Q: The target is a collagen-like protein from Cyclobacteriaceae.

Target sequence: MVALFVLPACEGPEGPQGPPGVAGVDGQDGEDGEDGISLLNLVVEAEVDFTAENNYSSAFTFEIGEGDNLLVYMLWNVIDEKPLWAPLPNTVFLDEEKTLIYNYQFTADFFMVFMTANTNLSEISEDWKLNHYFRIVYLPGDFLQTNAKIDLNDYEAVTKALGVSEADVVKLD

Starting minibinder: MSYDEILDNQVEIIAEVFSDLTDNAEELEEIAEEVLKEIFEKYEDKYNPGILFFDVFIKVVKEIKKLR

A model of the two together, with the target as the first chain:
Amino acid sequence: MVALFVLPACEGPEGPQGPPGVAGVDGQDGEDGEDGISLLNLVVEAEVDFTAENNYSSAFTFEIGEGDNLLVYMLWNVIDEKPLWAPLPNTVFLDEEKTLIYNYQFTADFFMVFMTANTNLSEISEDWKLNHYFRIVYLPGDFLQTNAKIDLNDYEAVTKALGVSEADVVKLD
Amino acid sequence: MSYDEILDNQVEIIAEVFSDLTDNAEELEEIAEEVLKEIFEKYEDKYNPGILFFDVFIKVVKEIKKLR
Repeated sequence: MVALFVLPACEGPEGPQGPPGVAGVDGQDGEDGEDGISLLNLVVEAEVDFTAENNYSSAFTFEIGEGDNLLVYMLWNVIDEKPLWAPLPNTVFLDEEKTLIYNYQFTADFFMVFMTANTNLSEISEDWKLNHYFRIVYLPGDFLQTNAKIDLNDYEAVTKALGVSEADVVKLD
Repeated sequence: MSYDEILDNQVEIIAEVFSDLTDNAEELEEIAEEVLKEIFEKYEDKYNPGILFFDVFIKVVKEIKKLR
């Protein structure tokens, strides 16, 4: 349930509310124990704090083969105990004039998720910056070509096509 | 936090991310500091600092690979 901020008389669905504050659902670690990060880790979950010290970004190495691709989703809400994974880029209209975007980029050598805005990021509420969960989905080979009809904005459809369940998600610390 | 403390934190972030690319952590830290200063001295972006940081990472990787 997403809570409204102000007066009780203002109930009902609105546009973007305060940022999601729900911790990621506990999944099981990979059971083989042989290598923590490999090409077989098709979905990785990371908790990110965006701060001035990290330039409102988070990066890590990710072995990305030629022709492979990444999609990124962020935990946006939990409705009836089910997570809502919003695809990146995720645009937030903070008010009539201010816009915030969660986005990502990658090379063959590394991945980075980051925030941008049309206002000074230091002035945006900490709720939009701290304790956000992202899932990075690795698309091997010609997945996009062979699955051209899948709605890539639908996390569940993509992971189902990859054969990845919640137990297969690798959580970074 | 002072400018020097922010710079040191960012060098540490870069060095931790790329620790497996080199056996020489001190050289990696020197490269990271030089690239950070080069890019953030030339550009300042209160709105898109992560994009500038991405450019730092690209250049650091390029410099590390030249040494191999």

A: Every structure and binding outcome discussed here is a computational prediction, with nothing measured.

Q: Would P49F+I51E+F57Y in the binder help or hurt the interaction with the target?

A: Hurt, by prediction. In the binder's loop, P49 rests against target N55, Y56 and L121, whereas F49 reaches only N55. Nearby, E51 keeps target F114 but loses T116, placing a charge beside an aromatic ring. Y57, on helix 3, retains the old contacts. The loop looks like the source of the trouble, though no replacement is tested alone.

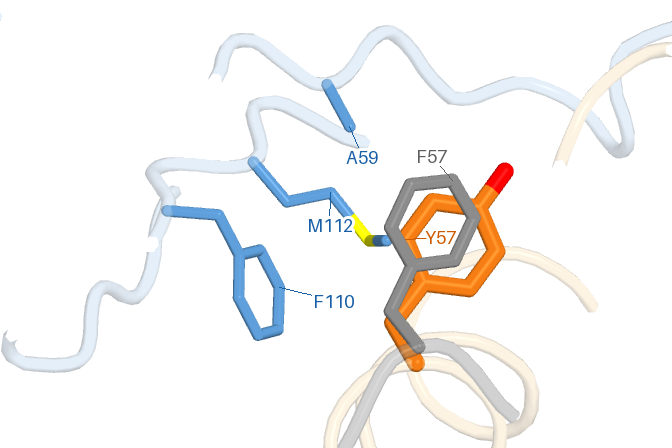
F57Y beside target A59, F110 and M112, with the old side chain gray, the new one orange and the target's residues blue. Throughout, dashed lines are the polar contacts of just the one model drawn; the text goes by what most predictions agree on, which may be fewer bonds.

Q: If we make P49H+F57I in the starting design, do we lose predicted affinity?

A: Yes, predicted affinity falls sharply, and the binder has no reliable placement. Histidine removes the loop's rigid proline, while isoleucine removes the ring that lies against target A59, F110 and M112. Either could undermine the fit.

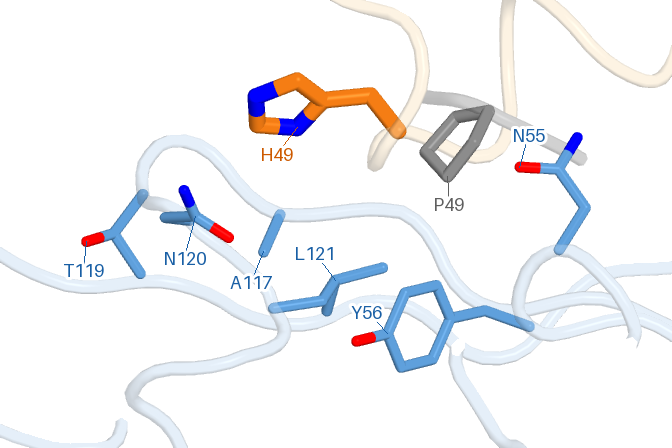
P49H with target N55, Y56, L121 and neighboring residues.

Q: Can you tell me whether P49L+K65R improves the computed affinity?

A: No, computed affinity is about steady, so the start remains the best design so far. L49 keeps target N55 and Y56 but gives up L121, and binder N48 loses target T116. On helix 3, arginine preserves lysine's salt bridge to target D109. Proline is apparently not essential at 49, at least in this pairing.

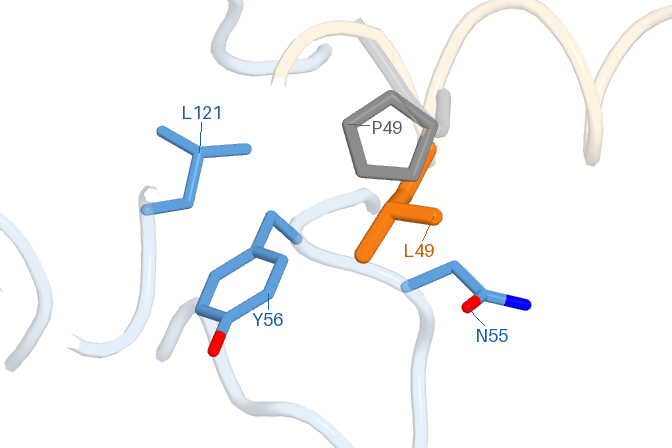
P49L beside target N55, Y56 and L121.

Q: Would you keep the V17Q+F54S mutant or drop it?

A: Drop it; predicted binding suffers badly, and no dependable complex emerges. Binder V17, on helix 1, normally touches target A59 and F60. Binder F54, on helix 3, nestles among target Q105, F106, T107, F110 and M112. Making both positions polar probably leaves this largely hydrophobic surface poorly covered.

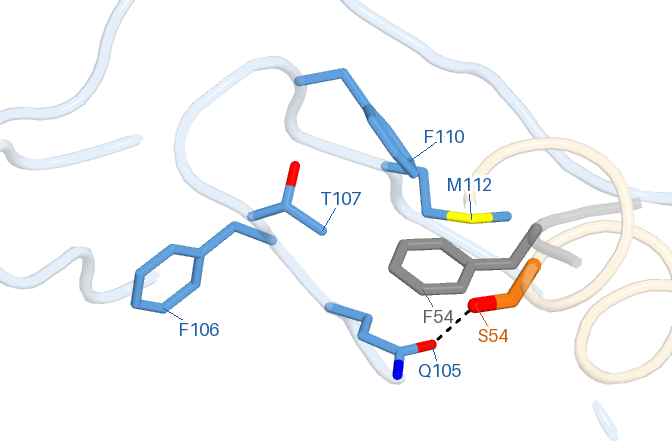
F54S with target Q105, F106, T107, F110 and M112.

Q: Would P49T+F54W be a step backward for this binder?

A: Yes, modelled binding worsens greatly. Threonine brings a branched, polar side chain into the binder's loop, and tryptophan enlarges the ring facing the target's strands. The pose is too uncertain to show whether loop shape or crowding is the problem.

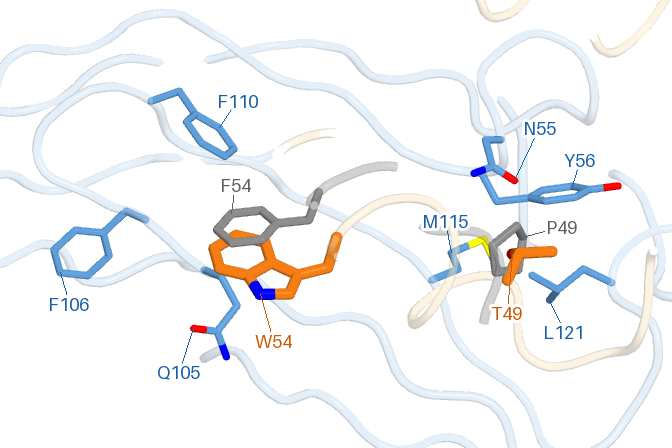
F54W and P49T amid target residues including N55, Y56, F106 and F110.

Q: Would F18T+Y47T+F54S help or hurt the interaction?

A: Hurt, severely, in the prediction, which finds no convincing pose. Besides losing F54, the binder gives up helix 1's F18 ring against target T61 and F110, and the loop's Y47 ring along target N118, T119 and N120. Small hydroxyl-bearing side chains probably cannot replace so much aromatic surface.

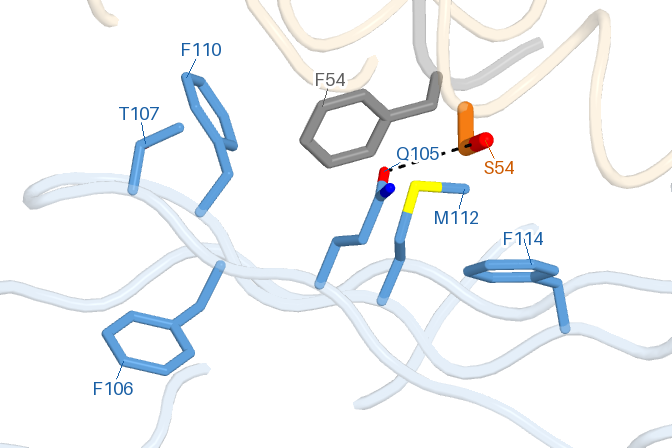
F54S with target Q105, F106, T107, F110, M112 and F114.

Q: If we make G50M+F54V, do we lose expected affinity?

A: Yes, expected affinity falls steeply, with no trustworthy arrangement of the chains. In the starting loop, G50 makes a backbone hydrogen bond with target N55. Methionine may disfavor a bend that glycine permits, and valine has less reach than phenylalanine, but their effects cannot be separated.

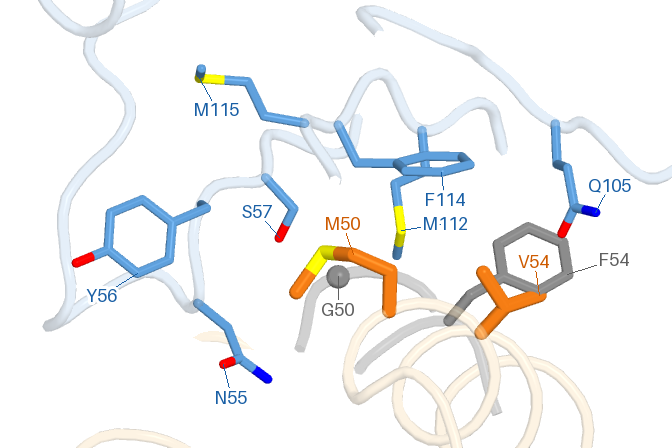
G50M and F54V near target residues including N55, Y56, Q105 and M112.

Q: Does F53Y+I58K improve this binder's predicted affinity?

A: No, predicted affinity drops. Both replacements lie on helix 3. Y53 keeps target N55 and M112 but loses N54. K58 still touches target F110 and adds T107, while binder G50 loses its backbone bond to target N55. The added hydroxyl may disturb the local fit, or lysine's charge may suit this surface less well than isoleucine does.

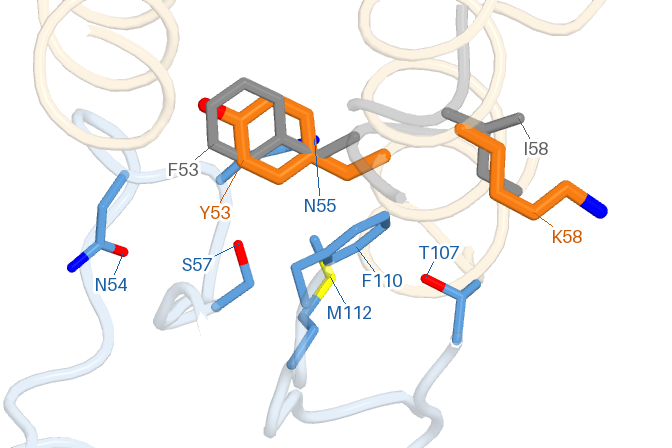
F53Y and I58K with target N54, N55, S57, T107, F110 and M112.

Q: Would you keep F54W+V61R or drop it?

A: Either way; modelled binding hardly shifts, and the mutant is not carried forward. W54 touches the same target residues as phenylalanine. Further along helix 3, R61 adds a salt bridge to target D109 and contact with F110. Binder Q10 gains packing against target E53, while binder F18 loses target T61. Since tryptophan can fit here, suspicion for the P49T+F54W result moves toward threonine, unless arginine is offsetting a cost.

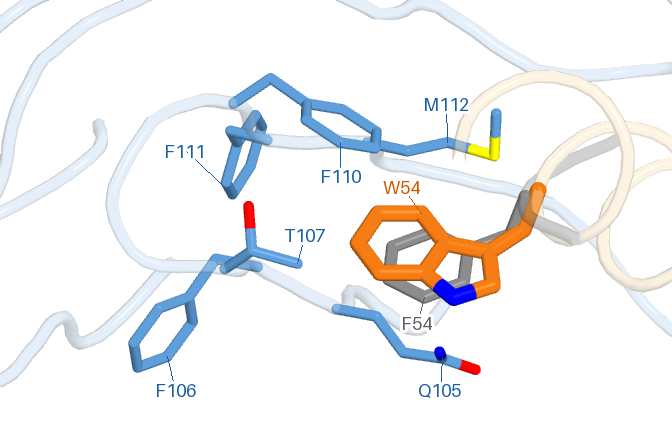
F54W among target Q105, F106, T107, F110, F111 and M112.

Q: Would K46L+P49A be a step backward?

A: Yes, a large one in predicted binding. In the binder's loop, L46 loses lysine's contact with target N120, and A49 only grazes target N55. The binder shifts, separating its F40 from target N55 and its Y47 from target N118 and T119. A new hydrogen bond from binder N9 to the target's E53 backbone apparently cannot make up for the loosened loop.

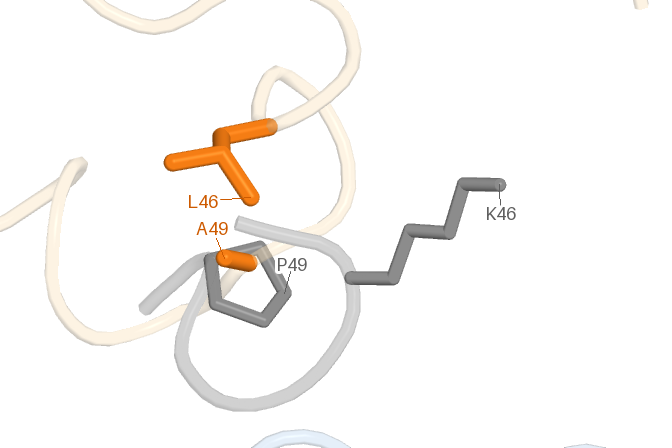
P49A and K46L, with the old binder laid onto the new pose and no target residue close enough to draw.

Q: Would Y47N+K65N help or hurt?

A: Hurt, and by a wide predicted margin, leaving the binder's placement unresolved. Asparagine offers neither Y47's broad ring against the target's N118 to N120 stretch nor K65's positive charge for target D109. Either loss could matter.

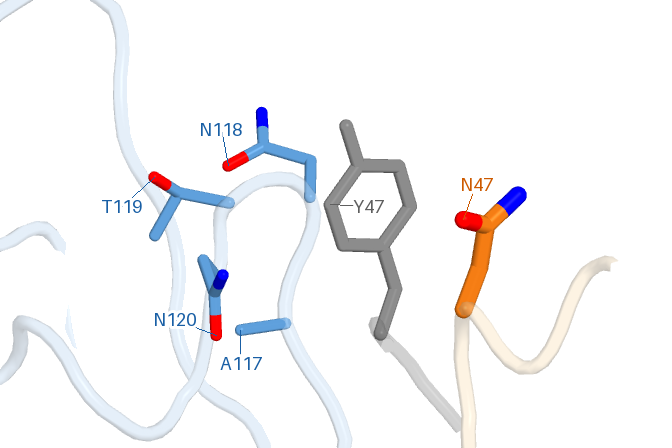
Y47N beside target A117, N118, T119 and N120.

Q: If we make F18S+K46H+V61G, do we lose computed affinity?

A: Yes, computed affinity falls a long way, and no credible pose remains. Serine removes the binder's ring beside target T61 and F110, glycine removes the side chain touching target D109, and histidine changes the partner of target N120. Glycine may also destabilize helix 3, so both packing and folding could suffer.

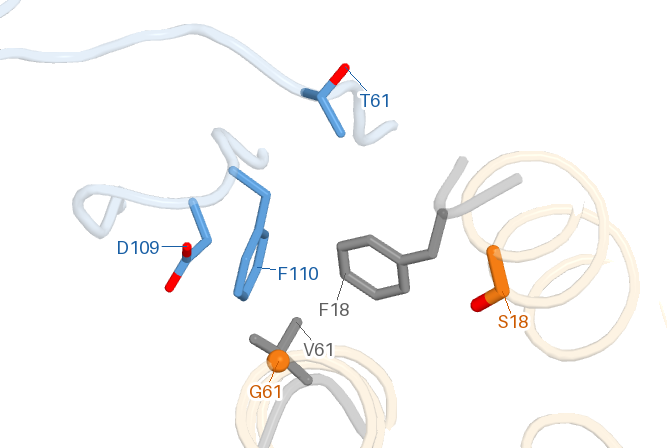
F18S and V61G near target T61, D109 and F110, with the mutant laid onto the earlier design's pose.

Q: Can you tell me whether F54H+I58V improves modelled affinity?

A: No, modelled affinity drops heavily. H54 holds on to target F110 and M112 but loses Q105, F106 and T107, while V58 retains target F110. That points toward the smaller, more polar histidine as a poor substitute for phenylalanine.

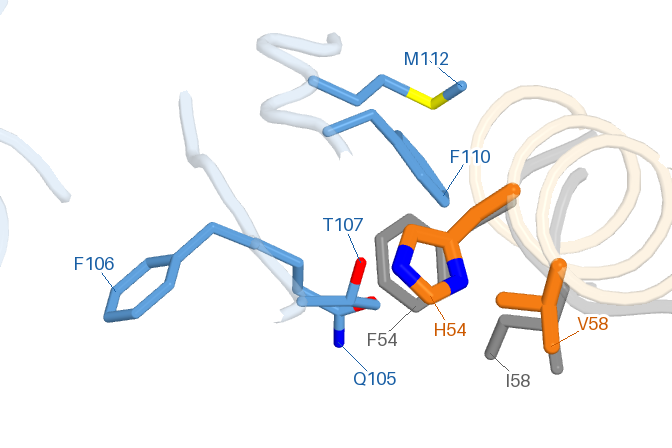
F54H and I58V with target Q105, F106, T107, F110 and M112.

Q: Would you keep the I51L+I58V mutant or drop it?

A: Keep it; predicted binding improves, making this the best design so far. L51 stays against target F114 but loses T116, and V58 stays against target F110. Both replacements reshape a side chain while keeping it hydrophobic, though the contacts do not explain the gain. Finding V58 tolerated here strengthens the case against histidine in the previous mutant.

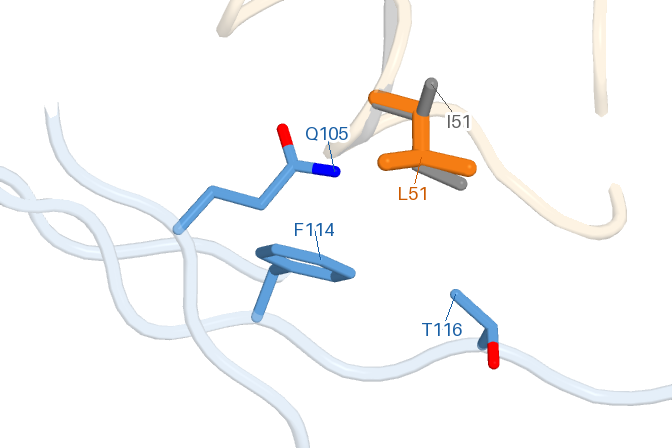
I51L beside target Q105, F114 and T116.

Q: From that design, would Q10F+E16A+L51I be a step backward?

A: Yes, binding is predicted to worsen greatly, with no well-defined complex. On helix 1, Q10 hydrogen-bonds to target N55 and the E53 backbone, which a phenylalanine side chain cannot do. Binder E16, on the same helix, has no consistent target contact, and L51I restores the starting residue. The missing hydrogen bonds are therefore a plausible but unproven cause.

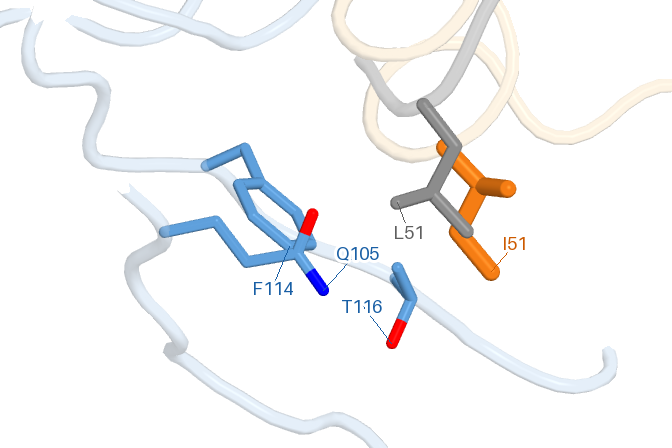
L51I beside target Q105, F114 and T116.

Q: Would Q10N+K46P+K62E help or hurt the interaction?

A: Help, according to the prediction, and all three join I51L+I58V in the best design so far. N10 keeps the hydrogen bond to target N55 but loses the one to E53. Like the lysine before it, P46 touches target N120 and makes a backbone bond with L121. Position 62, on helix 3, has no lasting target contact either way, and binder F53 loses target N54. These contacts do not account for the gain; proline might steady the loop, or glutamate might improve the charge balance.

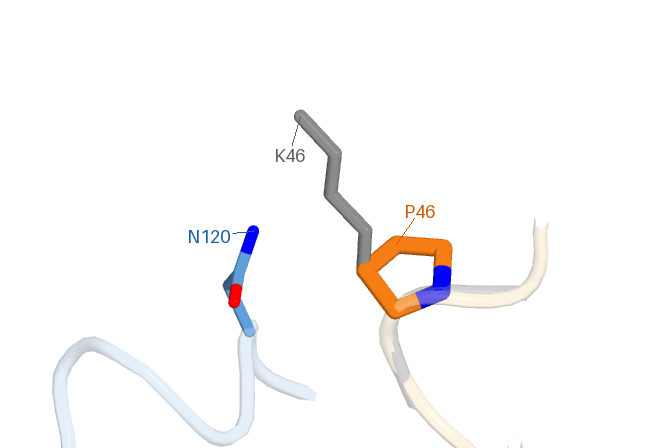
K46P beside target N120.

Q: If we now make D20L+L51F, do we lose predicted affinity?

A: Yes, predicted affinity falls sharply, and the binder cannot be placed with confidence. Its D20, on helix 1, has no regular partner on the target, so leucine may just expose hydrophobic surface. At 51, phenylalanine may be too bulky beside target F114. Neither replacement is kept.

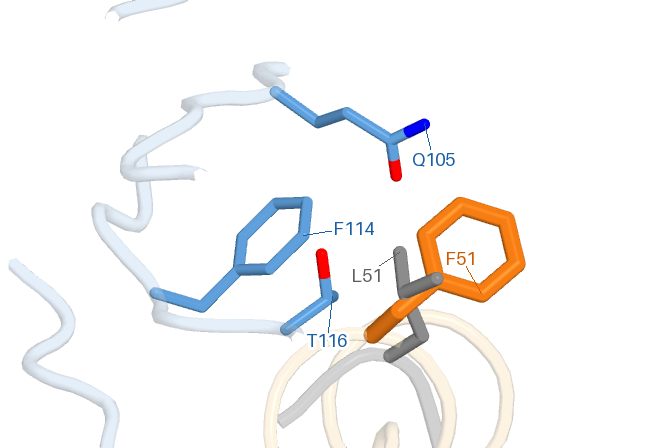
L51F beside target Q105, F114 and T116.

Q: Does L51I+F53W improve the expected affinity?

A: Yes, expected affinity improves, and both replacements are kept. W53 lies against target N55, as phenylalanine did, while I51 has no persistent target contact. The pose shifts, bringing binder V61 onto target F110. Binder F40 leaves target N55, and binder P46 and Y47 lose their backbone bonds to target L121 and A117. The larger ring may favor a new seating of helix 3, though its effect is not isolated.

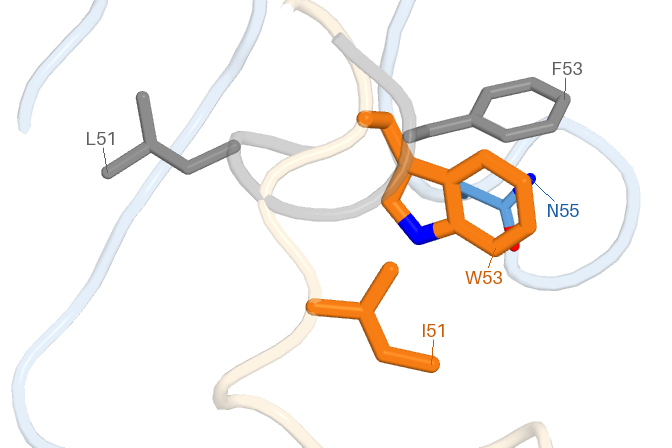
F53W and L51I with target N55, the old binder laid onto the new pose.

Q: Which design is best overall?

A: The one carrying Q10N+K46P+F53W+I58V+K62E, with position 51 back to isoleucine. It is predicted to bind far better than the start, through a confidently modelled interface.

Final sequence: MSYDEILDNNVEIIAEVFSDLTDNAEELEEIAEEVLKEIFEKYEDPYNPGILWFDVFVKVVEEIKKLR

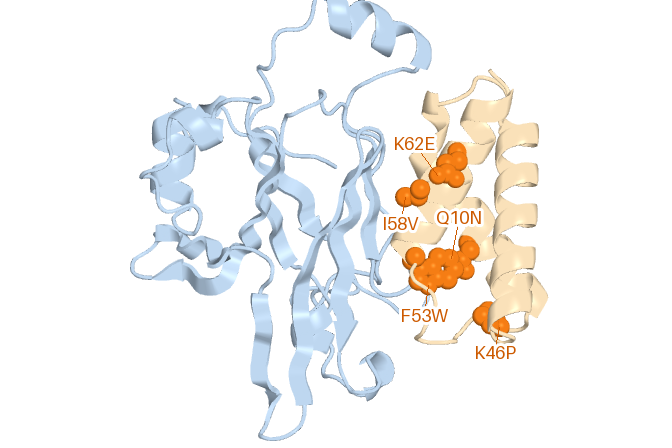
The whole final complex, with the target pale blue, the binder pale orange and side chains that differ from the start as orange spheres.

Q: What does this target want from a binder?

A: The predictions favor hydrophobic cover for the target's strands, especially around F110 and M112. Binder F54 and F57 supply the central rings, flanked by V17, F18, V58 and V61. At the target's E53 to N55 loop, the favored design offers hydrogen bonds from the binder's N9 and N10, with packing from its I13 and large aromatic W53. A positive side chain at binder position 65, lysine or arginine, pairs with target D109.

The predictions argue against small or polar residues at binder position 54, and against removing the rings at 18, 47 or 57 or the amide at 10. The binder's loop also calls for care, although it makes no steady contact in the final pose: proline at 46, proline or leucine at 49, glycine at 50, and isoleucine or leucine at 51 are the better-supported choices. Because every mutant combines replacements, these preferences for single positions remain inferences.